# Side-chain choices in a minibinder for FliS

FliS is a flagellar secretion chaperone that binds flagellin before its export. The site considered here is a broad, mostly helical surface on which aliphatic and aromatic side chains are interspersed with charged ones.

Target sequence: MSTQAQLRSRYAREAVTTATPAQLVVMLYDRFLKDLSTAETALGSNDIAASHSSLMHAQEIVRELRSSLDTSIWKEGESLARLYDWVLEELMAANLEKDATHVTNARDVMQPLRDTWAEVTRSGITGEK

Starting minibinder, 63 residues: MKKFKSGSSKELKEMLKEMQKVTNSIKRAKKTGDMSDVKKALSMMSERMIEMAFMILFGIWPQ

Here is the predicted structure of the unmutated complex.
């Protein structure tokens, strides 16, 4: 009941507050990709409200990733920012046109990025020295 | 007059090449052990990321 939900919420909070920056990025990417899957299902079933909600939530994630990225520090920062900007345009188009092709395009770009962040996180991007 | 043309085959190909450049750069930094610039870019995200992760994962906005 609510006690079970309170325990899950506290457990999740502790996982988030102990996560490294790279782990947080992977968590956000994973939720983004889940939102894309929800949007694809909703578009395929002509559920306009669900597709709109899922696409807007996915856009919020990418906007946060974009706004938090410092493009002046890392050599490929501007390229990553351009990818995020393009993904935002694709998701807006998916929502306006009700066309899941744009969602597929966004996934084709974001899935490999997620996999790469996850790979380097496992191999010690969070290493302290 | 303005149509939504995003998602053209040409634009997708260009973005896939840009994505590959980014992922290759991250993997190279991991292999050489020179993750300092990547870490700095990510560390600027960490404070905001904690708040967003609560919202995104559990629907709890840290107000």
């Amino acid at each position: 009941m609510s006690t079970q939900a309170q325990l899950r919420s506290r457990y999740a909070r502790e996982a988030v507050t102990t996560a490294t920056p790279a782990q947080l990025v992977v968590m956000l990417y994973d939720r983004f990709l889940k939102d894309l899957s929800t949007a694809e299902t909703a578009l395929g079933s002509n559920d306009i409200a669900a597709s709109h909600s899922s696409l807007m939530h996915a856009q919020e994630i990418v906007r946060e990733l974009r706004s938090s990225l410092d493009t002046s520090i890392w050599k490929e920062g501007e390229s990553l920012a351009r990818l995020y900007d393009w993904v935002l345009e694709e998701l807006m188009a998916a929502n306006l046109e009700k066309d899941a092709t744009h969602v597929t395009n966004a996934r084709d770009v974001m899935q490999p990025l997620r996999d790469t962040w996850a790979e380097v996180t496992r191999s010690g991007i969070t290493g302290e020295k | 007059m303005k149509k939504f043309k995003s998602g053209s085959s040409k634009e997708l190909k260009e973005m896939l090449k840009e994505m590959q450049k980014v992922t290759n750069s991250i993997k190279r930094a991991k292999k050489t052990g020179d993750m300092s610039d990547v870490k700095k870019a990510l560390s600027m995200m960490s404070e905001r990321m904690i708040e967003m992760a609560f919202m995104i994962l559990f629907g709890i906005w840290p107000q």

Binder helix 2 lay against target W74, L83, W86 and L113, while helix 3 ran from target W74 and W117 toward L28 and V16. Every statement about binding comes from a computed assessment of a predicted structure, so neither structures nor outcomes were measured. Each variant was made by mutating the best binder so far, called the reference, and was compared with it.

## Helix 3 and the middle of helix 2

The first variant combined I26L, L42Y and I60V, and predicted affinity was essentially unchanged. Binder Y42 kept target W117, exchanged A22 for V25, S68 and L69, and formed a hydrogen bond to Y84. Binder L26 lost target V120, and loop position 60 had no lasting contact in either form. The added contacts brought no net gain, and the starting design remained the reference.

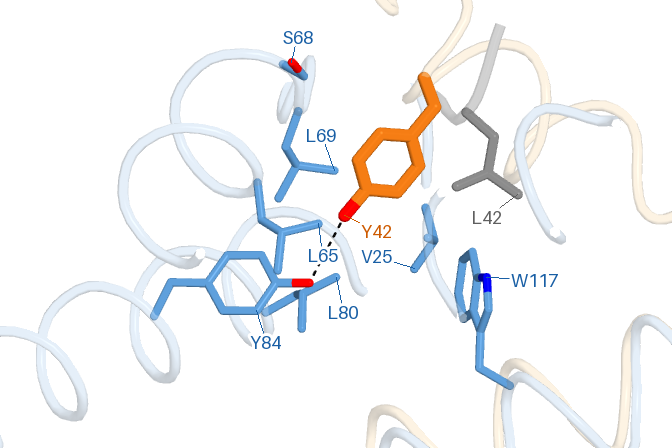
L42Y is shown with the old side chain in gray, the new one in orange, and target residues including V25, L69, Y84 and W117 in blue. Here and below, any dashes link polar atoms that lie close in one sampled model; the text counts only contacts that most of the models share.

Together, M19I, K40W and R48L were predicted to impair binding severely. Binder M19 had nestled among target L83, V109, P112 and L113, while K40 had met target I73 and R48 target E64. A β-branched isoleucine may fit that hydrophobic patch less well than flexible methionine, but the variant could not be placed reliably, leaving the cause uncertain.

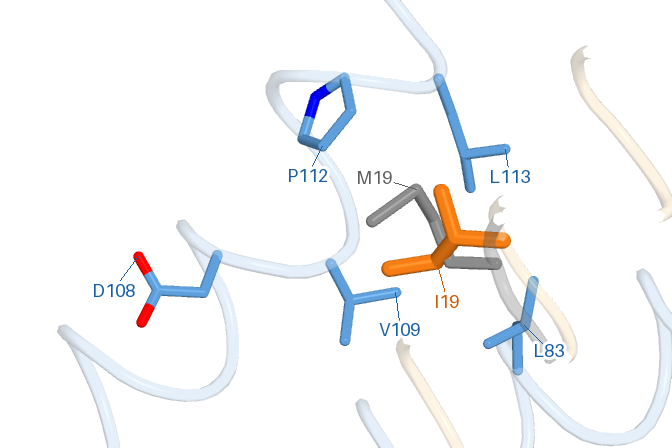
M19I is shown with target L83, V109, P112 and L113.

A41S, M45I and M52L left the modelled interface about as good as before. The hydroxyl of binder S41 offered a new donor, and the residue hydrogen-bonded to the backbone of target D70 and W74. Binder position 45 shifted from target V25 to P21 and L24, and L52 added target E60. None of these mutations was kept.

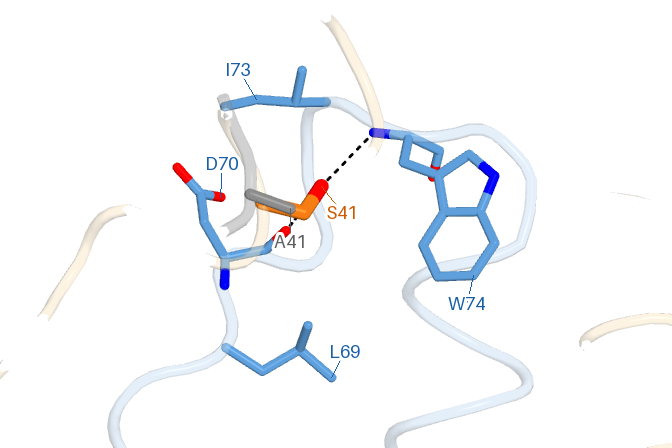
A41S appears beside target L69, D70, I73 and W74.

With K39R, K40D, M45Q and F54Y, predicted affinity held steady. Binder Y54 hydrogen-bonded to target S9 and met A12, but left V16 and T17. Binder Q45 lost target V25, and R39 stayed unengaged. Position 40 touched target I73 despite its reversed charge, suggesting that charge mattered little there.

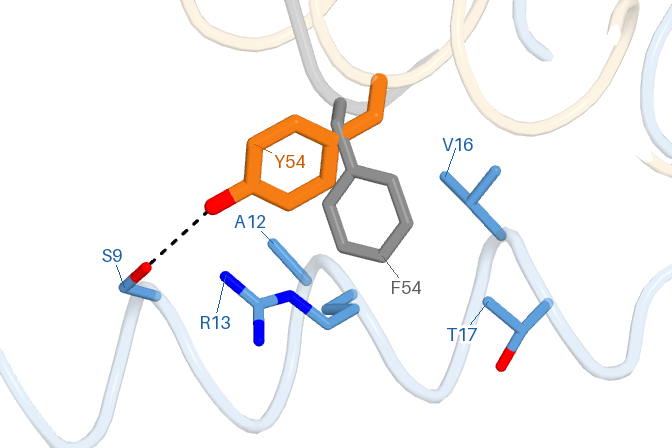
F54Y is drawn with target S9, A12, R13, V16 and T17.

The combination of L42F, F54K and L57I was expected neither to help nor to hurt. The ring of binder F42 reached target V25, L69, L80 and W117, and I57 added target A12 and V16. Binder K54 retained only target V16, so gains and losses may have cancelled.

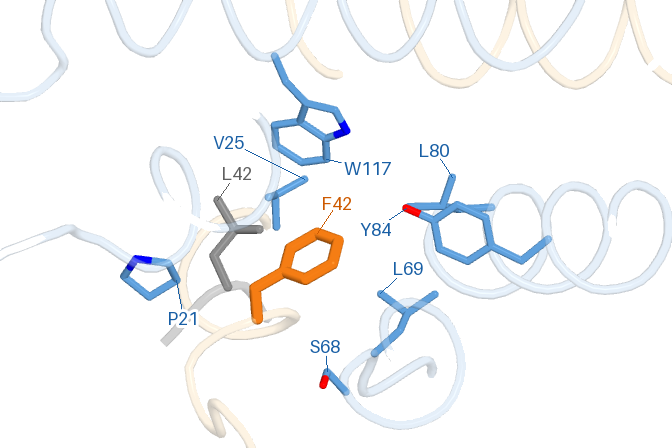
L42F is shown among target V25, L69, L80 and W117.

E11D, D37T, V38N and K40R were predicted to destabilize the complex. Binder V38 had rested against target W74 and W117, whereas N38 hydrogen-bonded to W74 and lost W117. A polar amide may be a poor substitute for a nonpolar group beside these rings. However, binder positions 37 and 40 also drew away from target I73, so V38N could not be blamed alone.

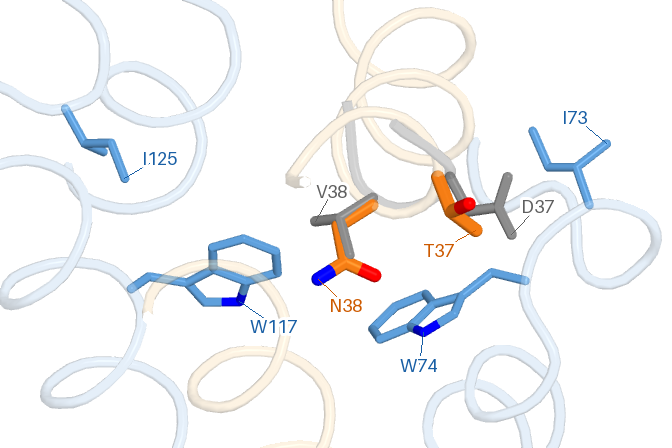
V38N and D37T appear with target I73, W74 and W117.

Predicted binding changed little with D37E, L42F and I56V. Binder F42 again reached target V25, L69 and L80, while E37 only grazed target I73 and W74. The shorter binder V56 lost target L28, H57 and I61, along with a hydrogen bond to R31, possibly offsetting any benefit from the ring.

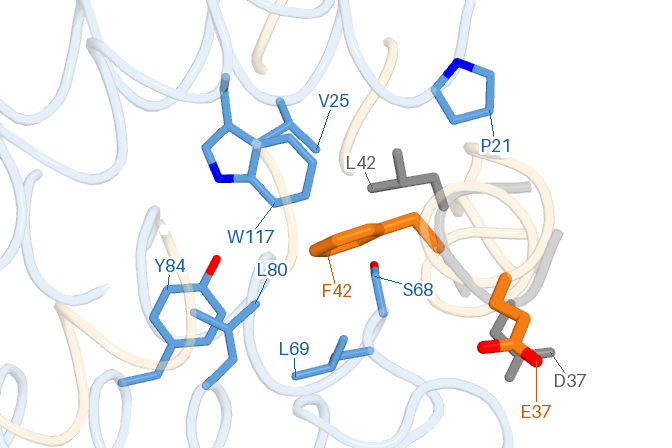
The L42F and D37E close-up includes target V25, L69, L80 and W117.

F4K, K39R and I50V made no appreciable difference to predicted affinity. Binder K4 gave up the helix 1 contact with target L96, which therefore seemed dispensable. Binder V50 still reached target V16, and R39 again found no stable partner.

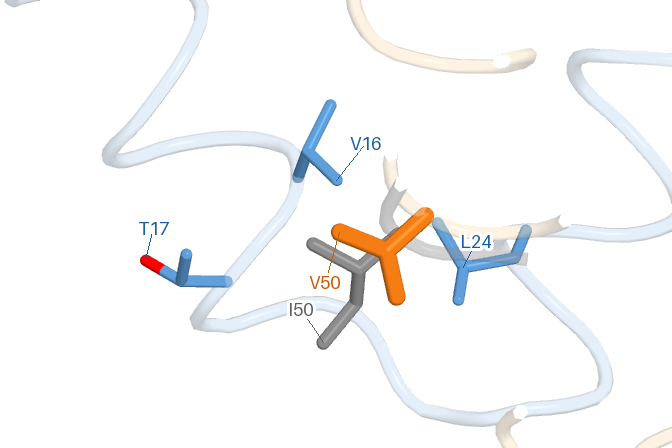
I50V is shown with target V16, T17 and L24.

A variant carrying I26L, K27L, I50K and A53L was predicted to bind much like the reference. Binder L53 extended beyond target V16 to L24, M27 and L28, and K50 added target L24. Meanwhile, binder L57 lost target M27 and L26 lost target V120. Binder position 27 met target T116 as either lysine or leucine.

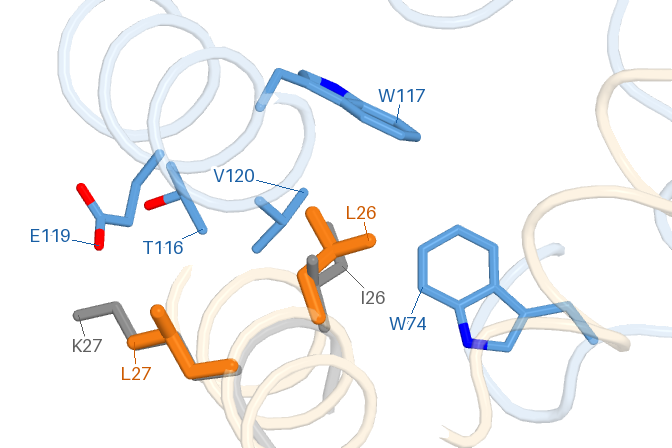
I26L and K27L are drawn with target W74, T116, W117 and V120.

With F4N, M19W and M45Y, predicted affinity decreased sharply. No dependable arrangement emerged to show what replaced the contacts of binder F4 with target L96, M19 with the target L83 patch, or M45 with target V25. Bulky rings may have crowded the methionine sites. Like the earlier severe loss, this one involved binder M19 without isolating it.

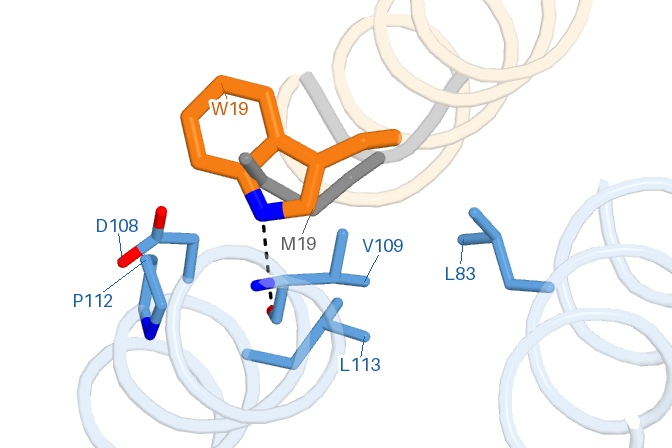
M19W appears with target L83, V109, P112 and L113.

K39N, M44S and M45Q were predicted to improve binding, and this variant became the reference. The small, polar binder S44 settled against target S68, which methionine had only brushed. Binder N39 and Q45 lay at the fringe of target P21, and L42 took over the contact with target V25 from position 45. These modest changes did not clearly explain the gain, and M45Q had already appeared in a neutral variant.

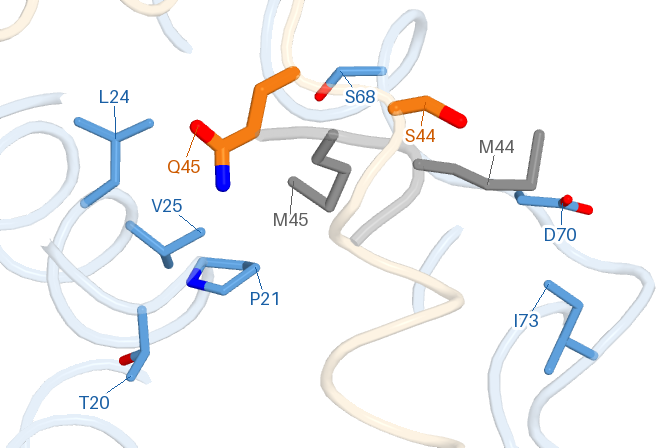
M45Q and M44S are shown with target P21, V25, S68 and D70.

## The ends of helix 2 and the surface around target E64

L12Y, K30L, M55Y and F58L were predicted to stabilize the complex, and all were carried forward. Binder Y12 preserved the contacts with target W86 and N105 and added a hydrogen bond to D108, which a leucine side chain cannot make. Binder L30 lost a hydrogen bond to the target V120 backbone but lay against both E119 and V120. Binder L58 added target S9, while Y55 had no persistent partner. Y12 was a plausible contributor, although it was not tested alone.

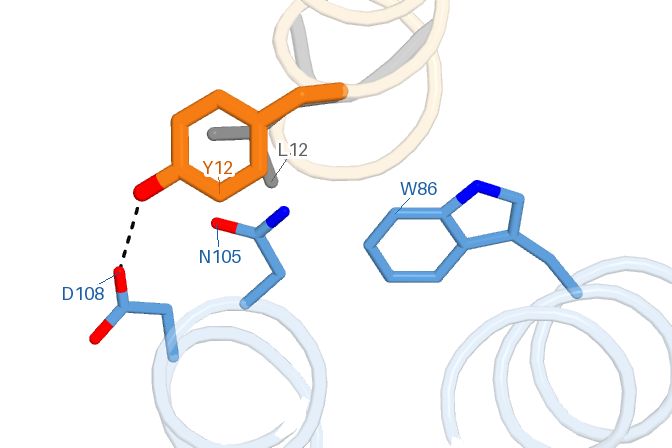
L12Y is drawn with target W86, N105 and D108.

On introducing M15V, K40F, M49D and W61Q, the modelled interface deteriorated. Binder M49 had covered target L24, V25 and L28, whereas D49 abandoned them and put a negative charge near E64. Binder V15 also lost target L83, and Q61 lost the tryptophan's contacts with target H57, E60 and I61. Reduced packing and charge repulsion probably outweighed the new contact of binder F40 with target D70.

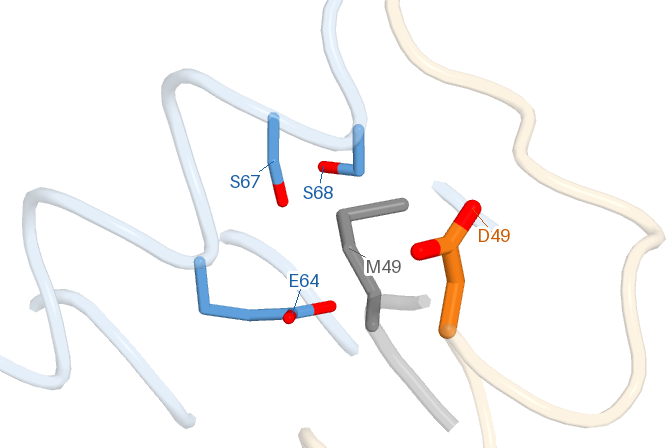
M49D is shown with target E64, S67 and S68, with the old binder superimposed on the new pose.

S25A, R48N and W61K had little net effect on predicted binding. Binder N48 traded a salt bridge with target E64 for a hydrogen bond to the S68 backbone, and A25 stayed against target E76. Binder K61 lost the tryptophan's contacts, suggesting that removal of W61 was not the main problem in the preceding variant.

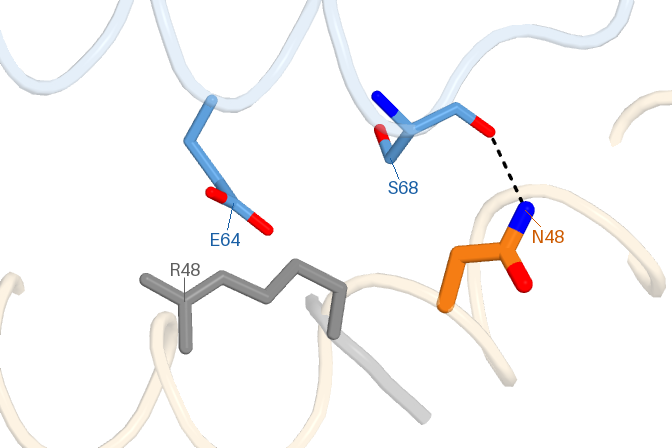
R48N appears beside target E64 and S68.

## The target R82 rim and the V120 edge

E11L, E18Q, S25R and L57A were expected to hurt. Neutral binder Q18 kept the hydrogen bond to target S79 but lost the salt bridge to R82, and the short A57 no longer reached target M27. Either loss may have mattered. New salt bridges from binder R25 to target E76 and binder E14 to target R82 did not compensate, nor did removing the charge of binder E11 near target E89.

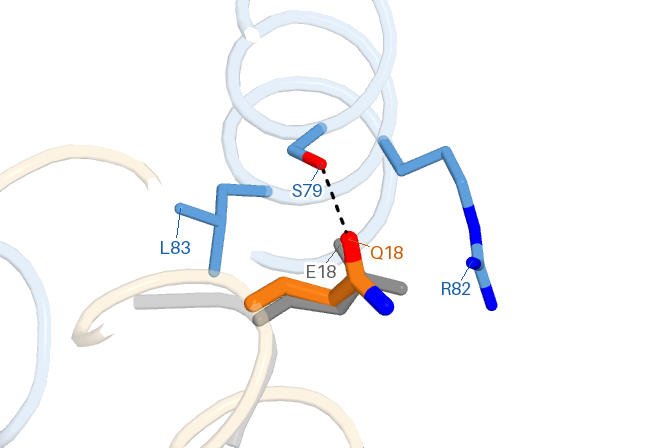
E18Q is shown with target S79, R82 and L83.

For L30V, M35Q and K40A, predicted affinity decreased greatly. Binder V30 lost target E119, Q35 moved from target V120 to I125, and A40 added target W74. Binder D37 and V38 both lost their contact with that tryptophan. Thinner hydrophobic cover around target V120 may have disturbed the neighbouring packing, although the contacts did not fully explain so large a decline.

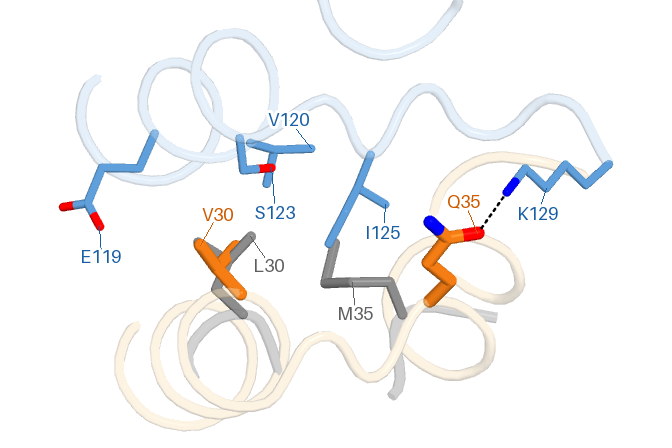
L30V and M35Q are drawn with target E119, V120, S123 and I125.

E18Q, M19E and A41Y were predicted to impair binding. Binder E19 still touched target L83, V109 and P112, but a carboxylate in such nonpolar surroundings probably paid a cost for shedding water. Binder Q18 again lacked the salt bridge to target R82. Binder Y41 reached target L69, W74, L80 and W117, while Q45 lost contacts it had by then acquired with target L69 and the L65 backbone.

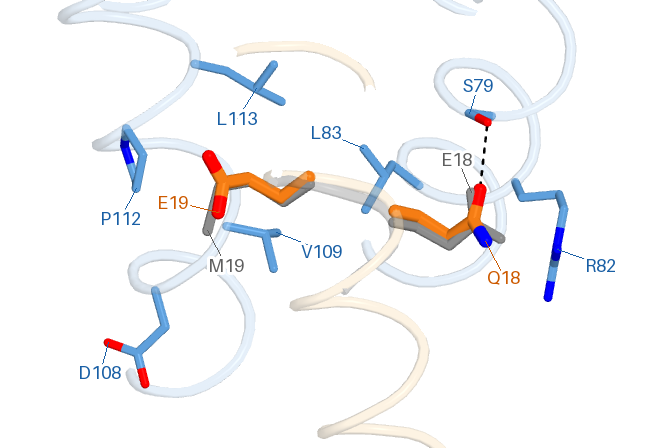
M19E and E18Q appear with target S79, R82, L83, V109 and P112.

After E11W, E18F and K21N, predicted affinity stayed about level. Binder F18 lay against target R82 and L83 without the former polar bonds, while W11 only skimmed target W86. Binder N21 removed a positive charge near target R82, and binder S8 and S9 gained hydrogen bonds to target E90. The salt bridge at position 18 was thus replaceable in this setting, though the reference was retained.

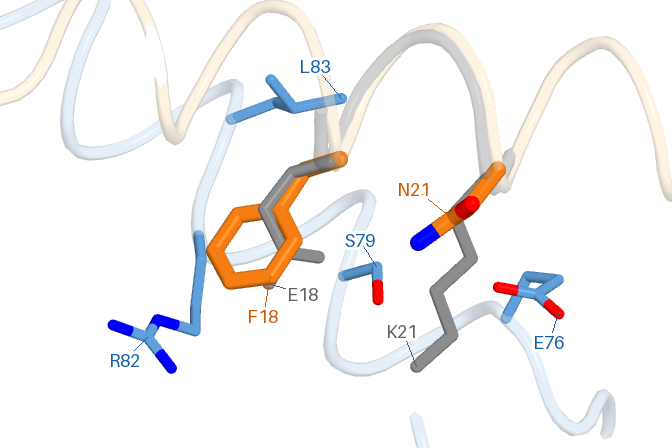
E18F and K21N are shown with target E76, S79, R82 and L83.

## The target's N-terminal helix

With D37E, I50R and M52L, the modelled interface improved, and the variant became the reference. Binder R50 kept the contacts with target V16 and L24 and added hydrogen bonds to the backbone of V16, T17 and A19. Arginine can lay its aliphatic stem on a nonpolar surface while donating to carbonyls at a helix end. Binder E37 still met target W74, and L52 target L28 and E64, making R50 the likeliest, though unproven, contributor.

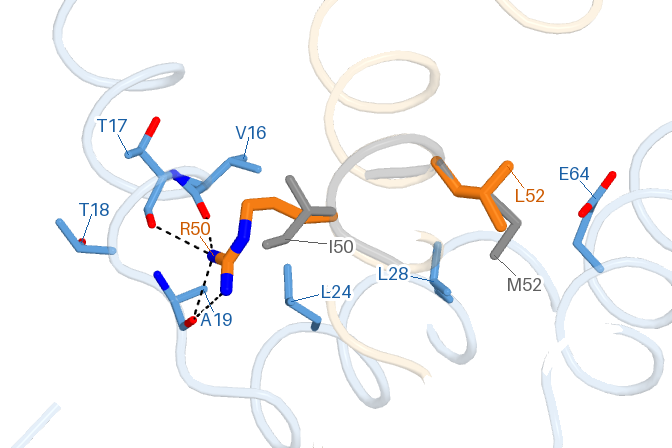
I50R and M52L are drawn with target V16, T17, A19, L24, L28 and E64.

## The whole interface

That variant was the best overall, with predicted binding far better than at the start. It carried L12Y, K30L, D37E, K39N, M44S, M45Q, I50R, M52L, M55Y and F58L.

Final sequence: MKKFKSGSSKEYKEMLKEMQKVTNSIKRALKTGDMSEVNKALSSQSERMRELAFYILLGIWPQ

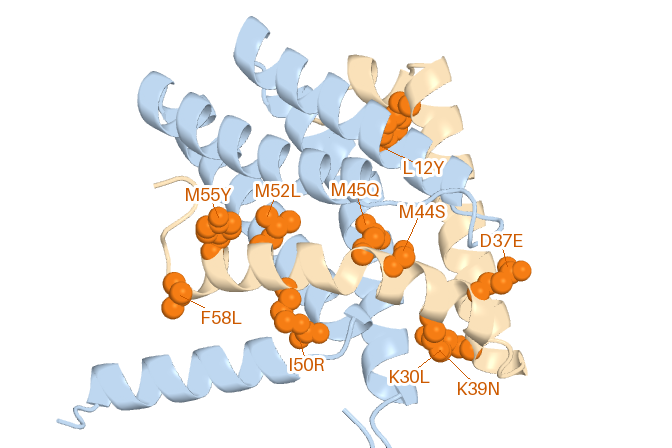
The final complex is shown with the target in pale blue, the binder in pale orange, and side chains that differ from the start as orange spheres.

Because mutations came in groups, preferences at single positions remain inferences. The predictions favor a hydrophobic face spanning both long helices. On helix 2, this means methionines at 15 and 19 against target L83, and aliphatic residues at 22 and 26 against target W74. Binder L30 and M35 cover target V120, V38 meets target W74 and W117, and M49 covers target L24, V25 and L28. Binder position 42 accepts leucine or an aromatic ring.

Around this face, the predictions favor side chains that combine packing with hydrogen bonding: tyrosine at 12 for target D108, glutamine at 45 for target S68 and the L65 backbone, and arginine at 50 for the backbone near target V16. They disfavor variants with acidic residues at binder 19 or 49, β-branched or bulky replacements at 19, or polar amides at 35 or 38. Extra contacts alone often brought no predicted gain, so preserving the hydrophobic face comes first.